Interviewer: The site on ClpX, the ATP-binding subunit of the Clp protease from Erwiniaceae, mixes greasy helical surfaces, charged side chains and a strand edge. How does one minibinder cover the grease while satisfying the polar groups?

The target sequence is MATINFDNKLGFVEYKPDPDDICSLCGNNAGRDRLVEAKNDIRICEGCIDVLTEIKDEKISKRNEAAISEIMAIEEKMPDSYTPYEFVSAIVEDIRAGKVSSLTFKY

The starting binder is DEEEAEEEEEDEEEDAGDDDVDTAIKRARKLGRRLERRMSHRVFRKNRGKVARRALSVLRKNIVQHQ

This is the structural model for those sequences.
Amino acid sequence: MATINFDNKLGFVEYKPDPDDICSLCGNNAGRDRLVEAKNDIRICEGCIDVLTEIKDEKISKRNEAAISEIMAIEEKMPDSYTPYEFVSAIVEDIRAGKVSSLTFKY
Amino acid sequence: DEEEAEEEEEDEEEDAGDDDVDTAIKRARKLGRRLERRMSHRVFRKNRGKVARRALSVLRKNIVQHQ
């Protein structure tokens, strides 16, 4: 019902967002349909999921330090001048050839 | 000129949800080309470890890590 009450002057009531529409991590009002629900009434928006994914990827990379050491040894075999493309290509080829003992491709 | 934008525009439509190793390798090499365009040689040489870590992150679903 959208009928206006004329008892008084038009009063503004501050809209208080439904907690179910609010991201628990950043406080953004993303709307219930755009939140991922977890235990303990936690709701997480898509932006926070992207950030958490980046954090997870960084932590996984840090745990791969032994593999990184093997990969940096590849650099010793590179010519004196090489590009980022050439470095990434050498990494990929050494993994494919089995020269990086801690990593293998899943075919 | 805006040659870089043209190249990025076409790649936007490819879906990375495929677990194909060859597709993942292409994406890693594409990262390498992007870094080559955006990083000076001096910055690249200082950050080679970061480049390696980013390349592995791109490949992570297609790699088994052994201990």

Designer: It lays its second and third helices against the target and pairs a short strand with that edge. All structures and outcomes here are computed, not measured. Each mutant is compared with the baseline, the best design so far.

Interviewer: Take R48K with A55V in the binder's third helix. R48 forms a salt bridge with target E75, and A55 touches target V88. Is this mutant going to bind worse?

Designer: No, it is predicted to bind better, and becomes the baseline. K48 keeps the bridge and adds target M72, while V55 stays on V88. Binder V51 replaces A52 against target F87. Snugger nonpolar packing may explain the gain, though neither mutation is isolated.

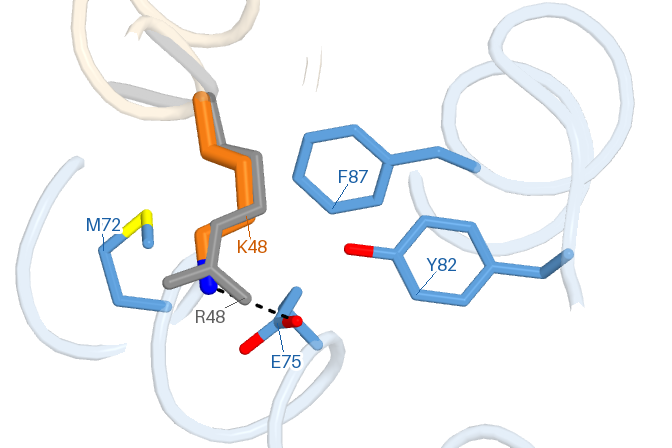
R48K near target M72, E75 and F87, with the old side chain gray, the new one orange and target residues blue. Only one of the repeated predictions is pictured each time, with dashes for its possible hydrogen bonds; the text counts only contacts that most of the models share.

Interviewer: What about R29L with I63L? In the second helix, R29 meets target Y85, S89 and E93; on the strand, I63 touches target L103 and F105. Tighter or looser?

Designer: Neither; predicted affinity matches the baseline, which stays. L29 trades a hydrogen bond and salt bridge for packing that includes target V88, and L63 adds target I95. Gains and losses may cancel.

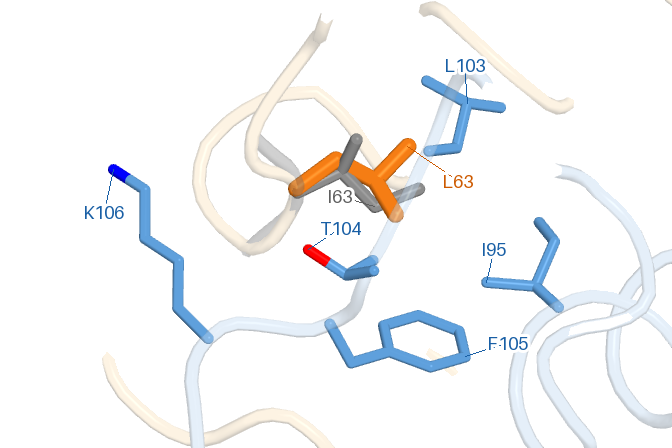
I63L beside target I95, L103 and F105.

Interviewer: Binder G32 grazes target P84, Y85 and V88, while F44 rests on target Y82, T83, P84 and F87. In which direction do G32Y and F44L push binding?

Designer: Downward, by prediction. Y32 lies against P84 and V88, but L44 misses F87, and binder R45 loses its hydrogen bond to target D80. Lost aromatic packing or crowding at position 32 could be responsible.

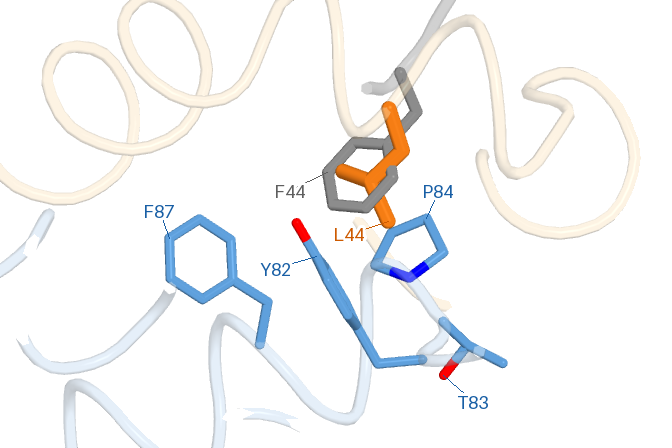
F44L beside target Y82, T83, P84 and F87.

Interviewer: In the second helix, R33 touches target Y85 and L35 touches target P84. What would you anticipate from R33L with L35W?

Designer: Essentially no predicted change, so neither is kept. L33 still meets Y85. W35 adds target V88 as binder V55 loses it, so the larger ring may merely redistribute packing.

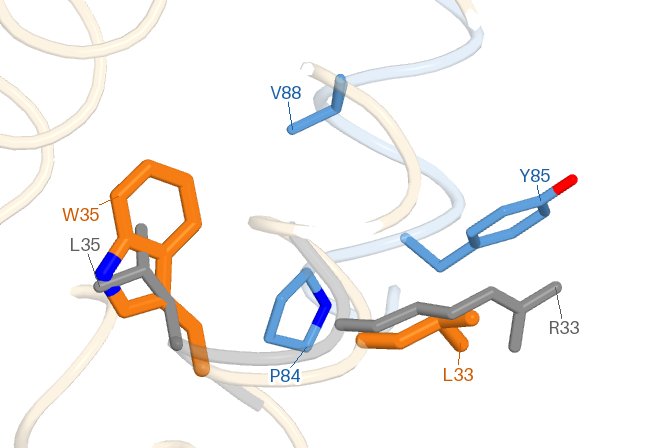
L35W and R33L near target P84, Y85 and V88.

Interviewer: Consider L35P, V51T, R53Y and V55A, whose original residues touch target P84, F87, I68 and V88, respectively. Will this mutant bind worse?

Designer: Yes, far worse in the prediction. No reliable bound arrangement emerges, so contacts cannot explain it. Proline may disrupt the second helix, while T51 and A55 offer less nonpolar surface.

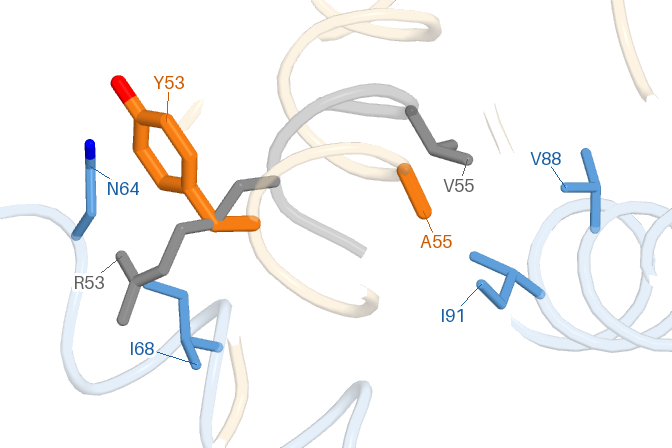
R53Y and V55A with target I68, V88 and I91.

Interviewer: Now R33H with V64K. R33 leans on target Y85; V64 pairs with the backbone of target T104 and touches K106. Is the mutant tighter or looser?

Designer: Neither, as modelled, and the baseline stands. Both replacements preserve those contacts. Position 64 hydrogen-bonds through its backbone, which probably makes its side chain easy to exchange.

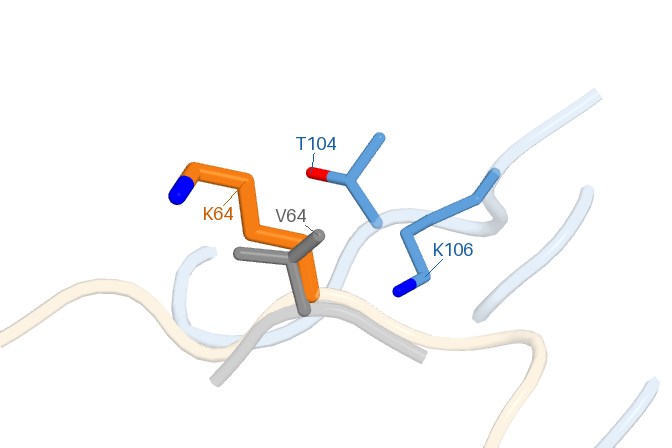
V64K beside target T104 and K106.

Interviewer: Binder V21 touches target F105 and Y107, and K48 meets target M72 and E75. On the strand, I63 covers target L103 and F105, while Q65 contacts target R63, N64 and L103. Which way do V21F, K48F, I63G and Q65S push binding?

Designer: Steeply downward, by prediction. F48 cannot form the salt bridge. G63 now pairs with target K106 and S65 with target T104, roles previously held by binder residues 62 and 64. Removing the nonpolar anchor at 63 may let the strand slip.

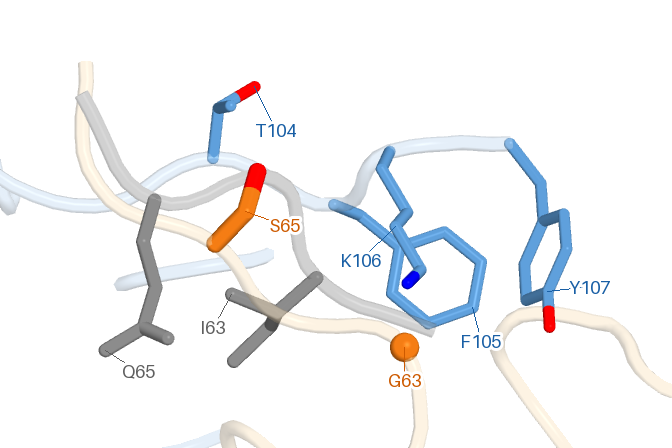
Q65S and I63G near target T104, F105 and K106, with the old binder laid onto the new pose.

Interviewer: In the second helix, I25 sits on target V92 and F105. Past the strand, H66 hydrogen-bonds to target S102 and T104 and touches L103. What do you expect from I25L with H66N?

Designer: A large predicted decline, which the contacts explain poorly. L25 keeps its partners and N66 retains both hydrogen bonds. N66 does lose L103, and binder R29 loses its bond to target S89, but new contacts appear too.

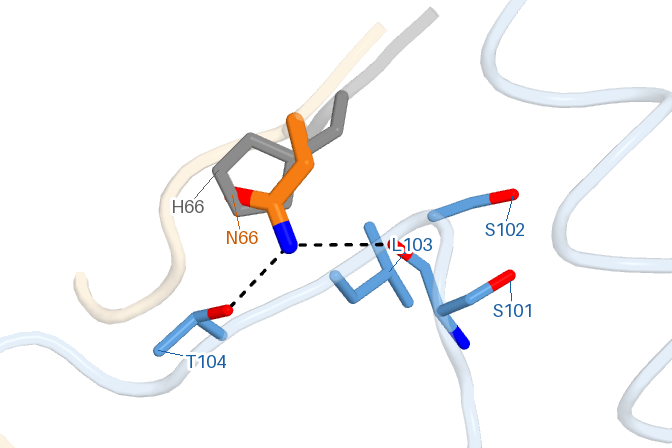
H66N beside target S101, S102, L103 and T104.

Interviewer: Take R29Y, R53L, K61W and N62E. R29 bridges to target E93, and R53 touches target I68. In the loop before the strand, K61 brushes target K106 and N62 pairs with its backbone. Does binding get worse?

Designer: Yes, it is computed to be far worse. Y29 exchanges the salt bridge for a hydrogen bond, and L53 keeps I68. W61 lies on target T104 and F105, while E62 pairs with T104 instead of K106. Disturbed strand alignment is a plausible cause.

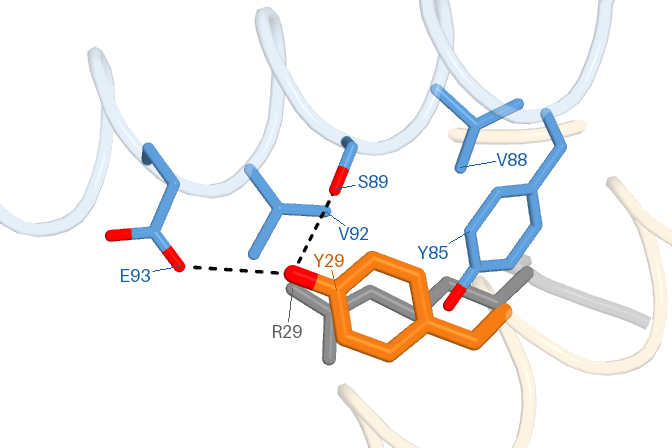
R29Y near target Y85, S89 and E93.

Interviewer: Suppose we combine A28H, F44M, K48N and L56A. A28 skims target V88 and V92, F44 sits by target Y82 and F87, K48 bridges to target E75, and L56 covers target I68, I71 and L103. Tighter or looser?

Designer: Much looser, the prediction says, with no dependable placement to inspect. Three contacts on the third helix may weaken together, and histidine may crowd position 28.

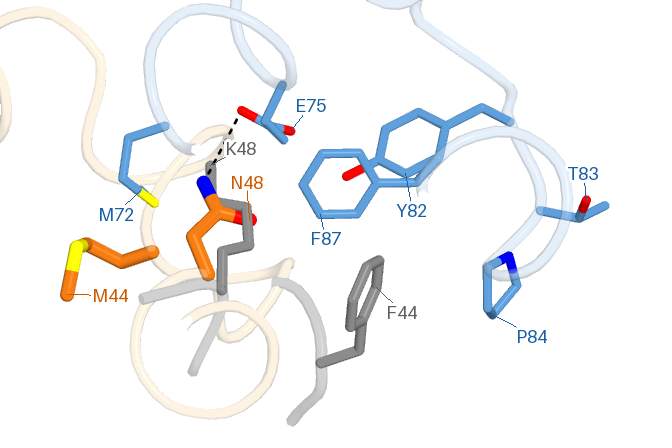
K48N and F44M with target M72, E75, Y82 and F87.

Interviewer: Where do L56F, I63L, V64T and Q65V send binding? L56 touches target I68, I71 and L103, and I63 meets target L103 and F105. V64 pairs with target T104, and Q65 hydrogen-bonds to target N64.

Designer: Upward, by prediction, and all four enter the baseline. F56 lies against target N64, I68 and I71, and L63 adds target I95. T64 preserves the pairing, while V65 loses the hydrogen bond but stays on target R63 and L103. Binder V55 also reaches target I91. Fuller nonpolar packing seems the likely reason, though no single mutation can be credited.

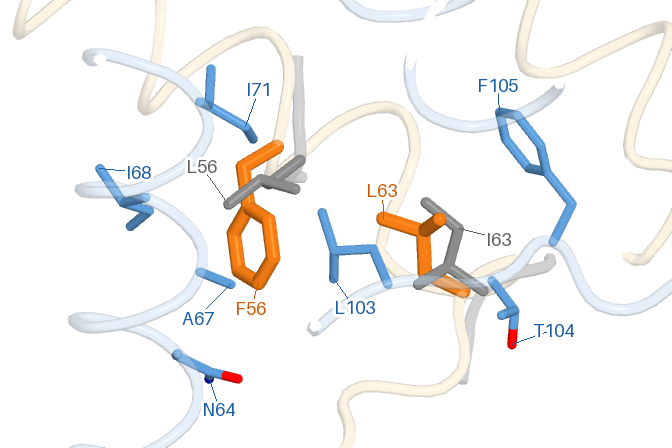
L56F and I63L near target N64, I68, I71, L103 and F105.

Interviewer: What would you anticipate from R29L, G32A, E36Q and T64I? R29 bonds to target S89 and E93, G32 grazes target Y85 and V88, E36 hydrogen-bonds to target T83, and T64 pairs with target T104.

Designer: Essentially no change in computed binding, so the baseline holds. L29 and A32 settle against Y85 and V88, Q36 adds a bond to the Y85 backbone, and I64 touches target K106. Packing lost at binder L35, V51 and V55 may offset those gains.

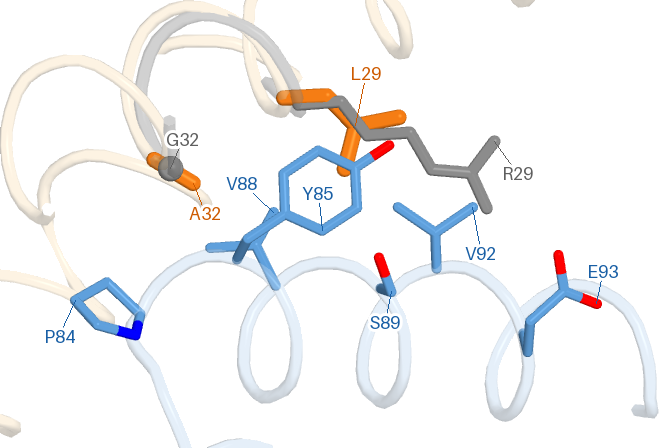
R29L and G32A near target Y85, V88, S89 and E93.

Interviewer: Try R29L, G32A and T64I from those same starting contacts, now with E12D. E12, in the first helix, has no lasting target contact. Will this bind worse?

Designer: No, about equally in the prediction, and nothing is carried forward. D12 finds no steady partner either. The other three repeat their new contacts, while binder V51 and V55 again lose target F87 and I91, suggesting a similar trade.

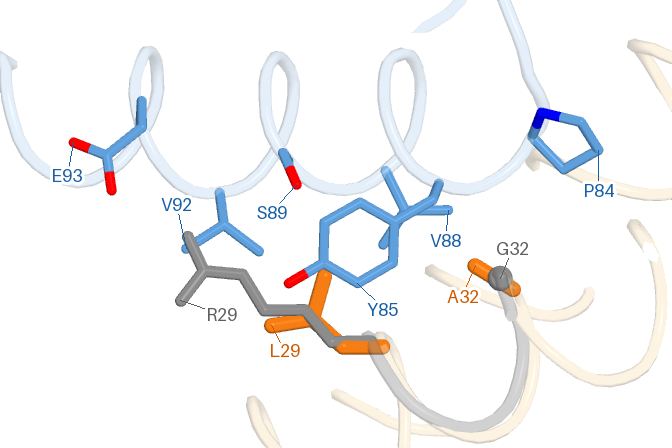
R29L and G32A beside target P84, Y85 and V88.

Interviewer: Consider R45H, R53N, F56T and K61D. R45 and R53 form salt bridges with target E75 and E65, respectively. F56 covers target N64, I68 and I71, and K61 brushes target K106. Tighter or looser?

Designer: Far looser, as modelled. Both bridges vanish, T56 hardly reaches the target helix, and D61 remains marginal. Losing positive charge and bulk probably suits this acidic yet greasy surface poorly.

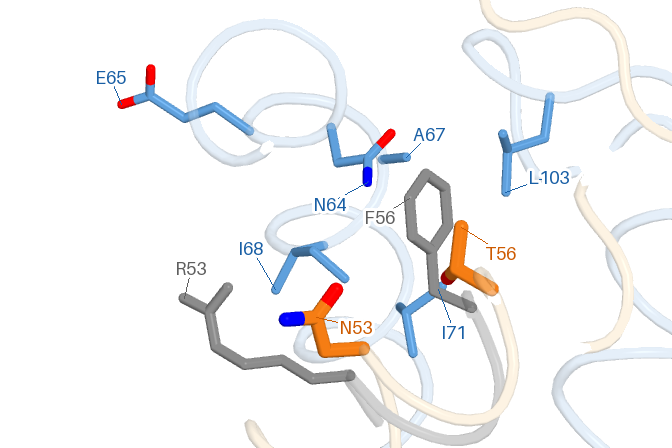
F56T and R53N near target N64, E65, I68 and I71.

Interviewer: And F56T with L63A? F56 rests on that same helix, and L63 on target I95, L103 and F105. Which way does binding move?

Designer: Sharply downward, by prediction. T56 again makes only glancing contact, and A63 retains just F105. With no charged residue mutated, this suggests that nonpolar bulk matters at one or both positions.

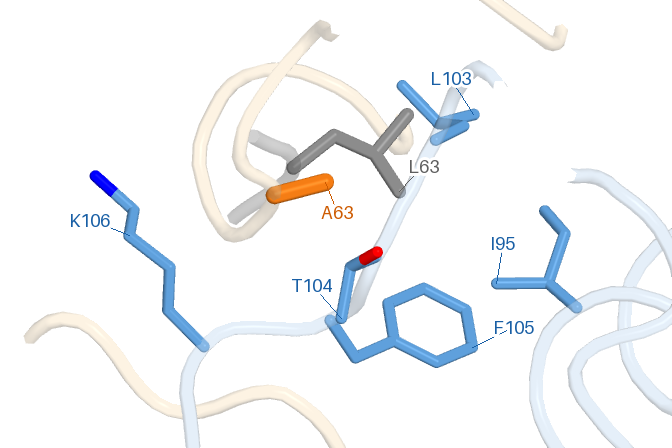
L63A beside target I95, L103 and F105.

Interviewer: Binder V21 touches target F105, K106 and Y107, and D22 skims target R96. V55 meets target V88 and I91, and T64 pairs with target T104. What do you expect from V21Q, D22W, V55F and T64D?

Designer: Essentially no predicted change, so none is adopted. F55 adds target I71, V92 and I95, but Q21 keeps only F105, and binder I25 loses target V92 and F105. W22 has no steady partner, and D64 stays paired. The ring at 55 may displace as much packing as it adds.

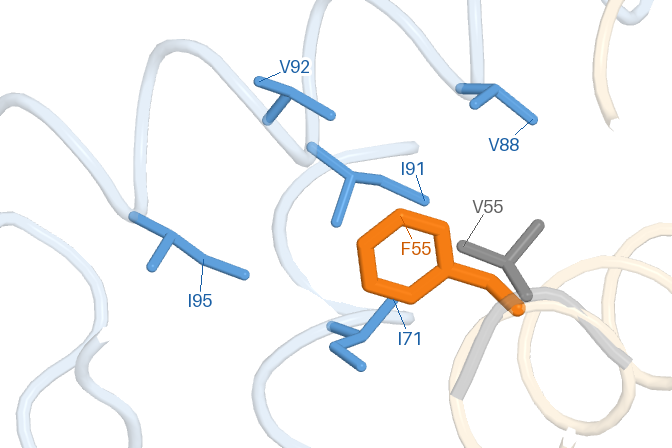
V55F among target I71, V88, I91, V92 and I95.

Interviewer: Which design comes out best overall?

Designer: The one carrying R48K, A55V, L56F, I63L, V64T and Q65V. It is predicted to bind far better than the start, with a confidently modelled interface.

Its sequence is DEEEAEEEEEDEEEDAGDDDVDTAIKRARKLGRRLERRMSHRVFRKNKGKVARRVFSVLRKNLTVHQ

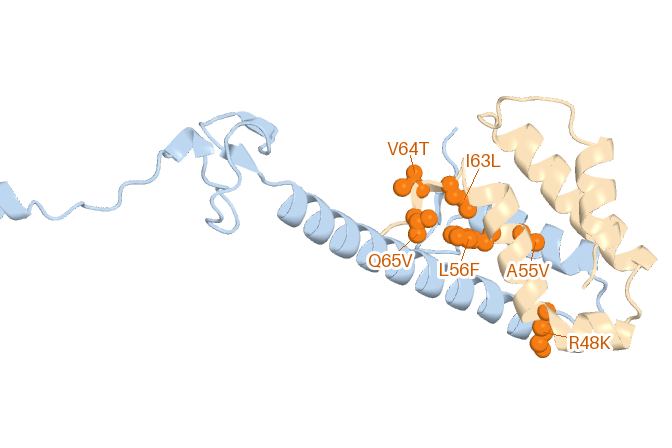
The final complex, with the target pale blue, the binder pale orange and side chains that differ from the start as orange spheres.

Interviewer: So what does this target want from a binder?

Designer: The predictions favor substantial nonpolar side chains at the center: F44 against target Y82 and F87, V55 on target V88 and I91, F56 on target I68 and I71, and L63 among target I95, L103 and F105. They also favor positive residues at binder positions 45, 48 and 53, facing target E75 and E65, and backbone pairing from binder 62, 64 and 66 to target K106, T104 and S102. Binder I25 and H66 are best retained, whereas positions 29, 33 and 64 accept some variety.

The predictions argue against shrinking the nonpolar anchors, stripping the third helix of its salt bridges, putting proline in a contact helix or shifting the strand. Because the mutations come in groups, each preference at a single position remains an inference.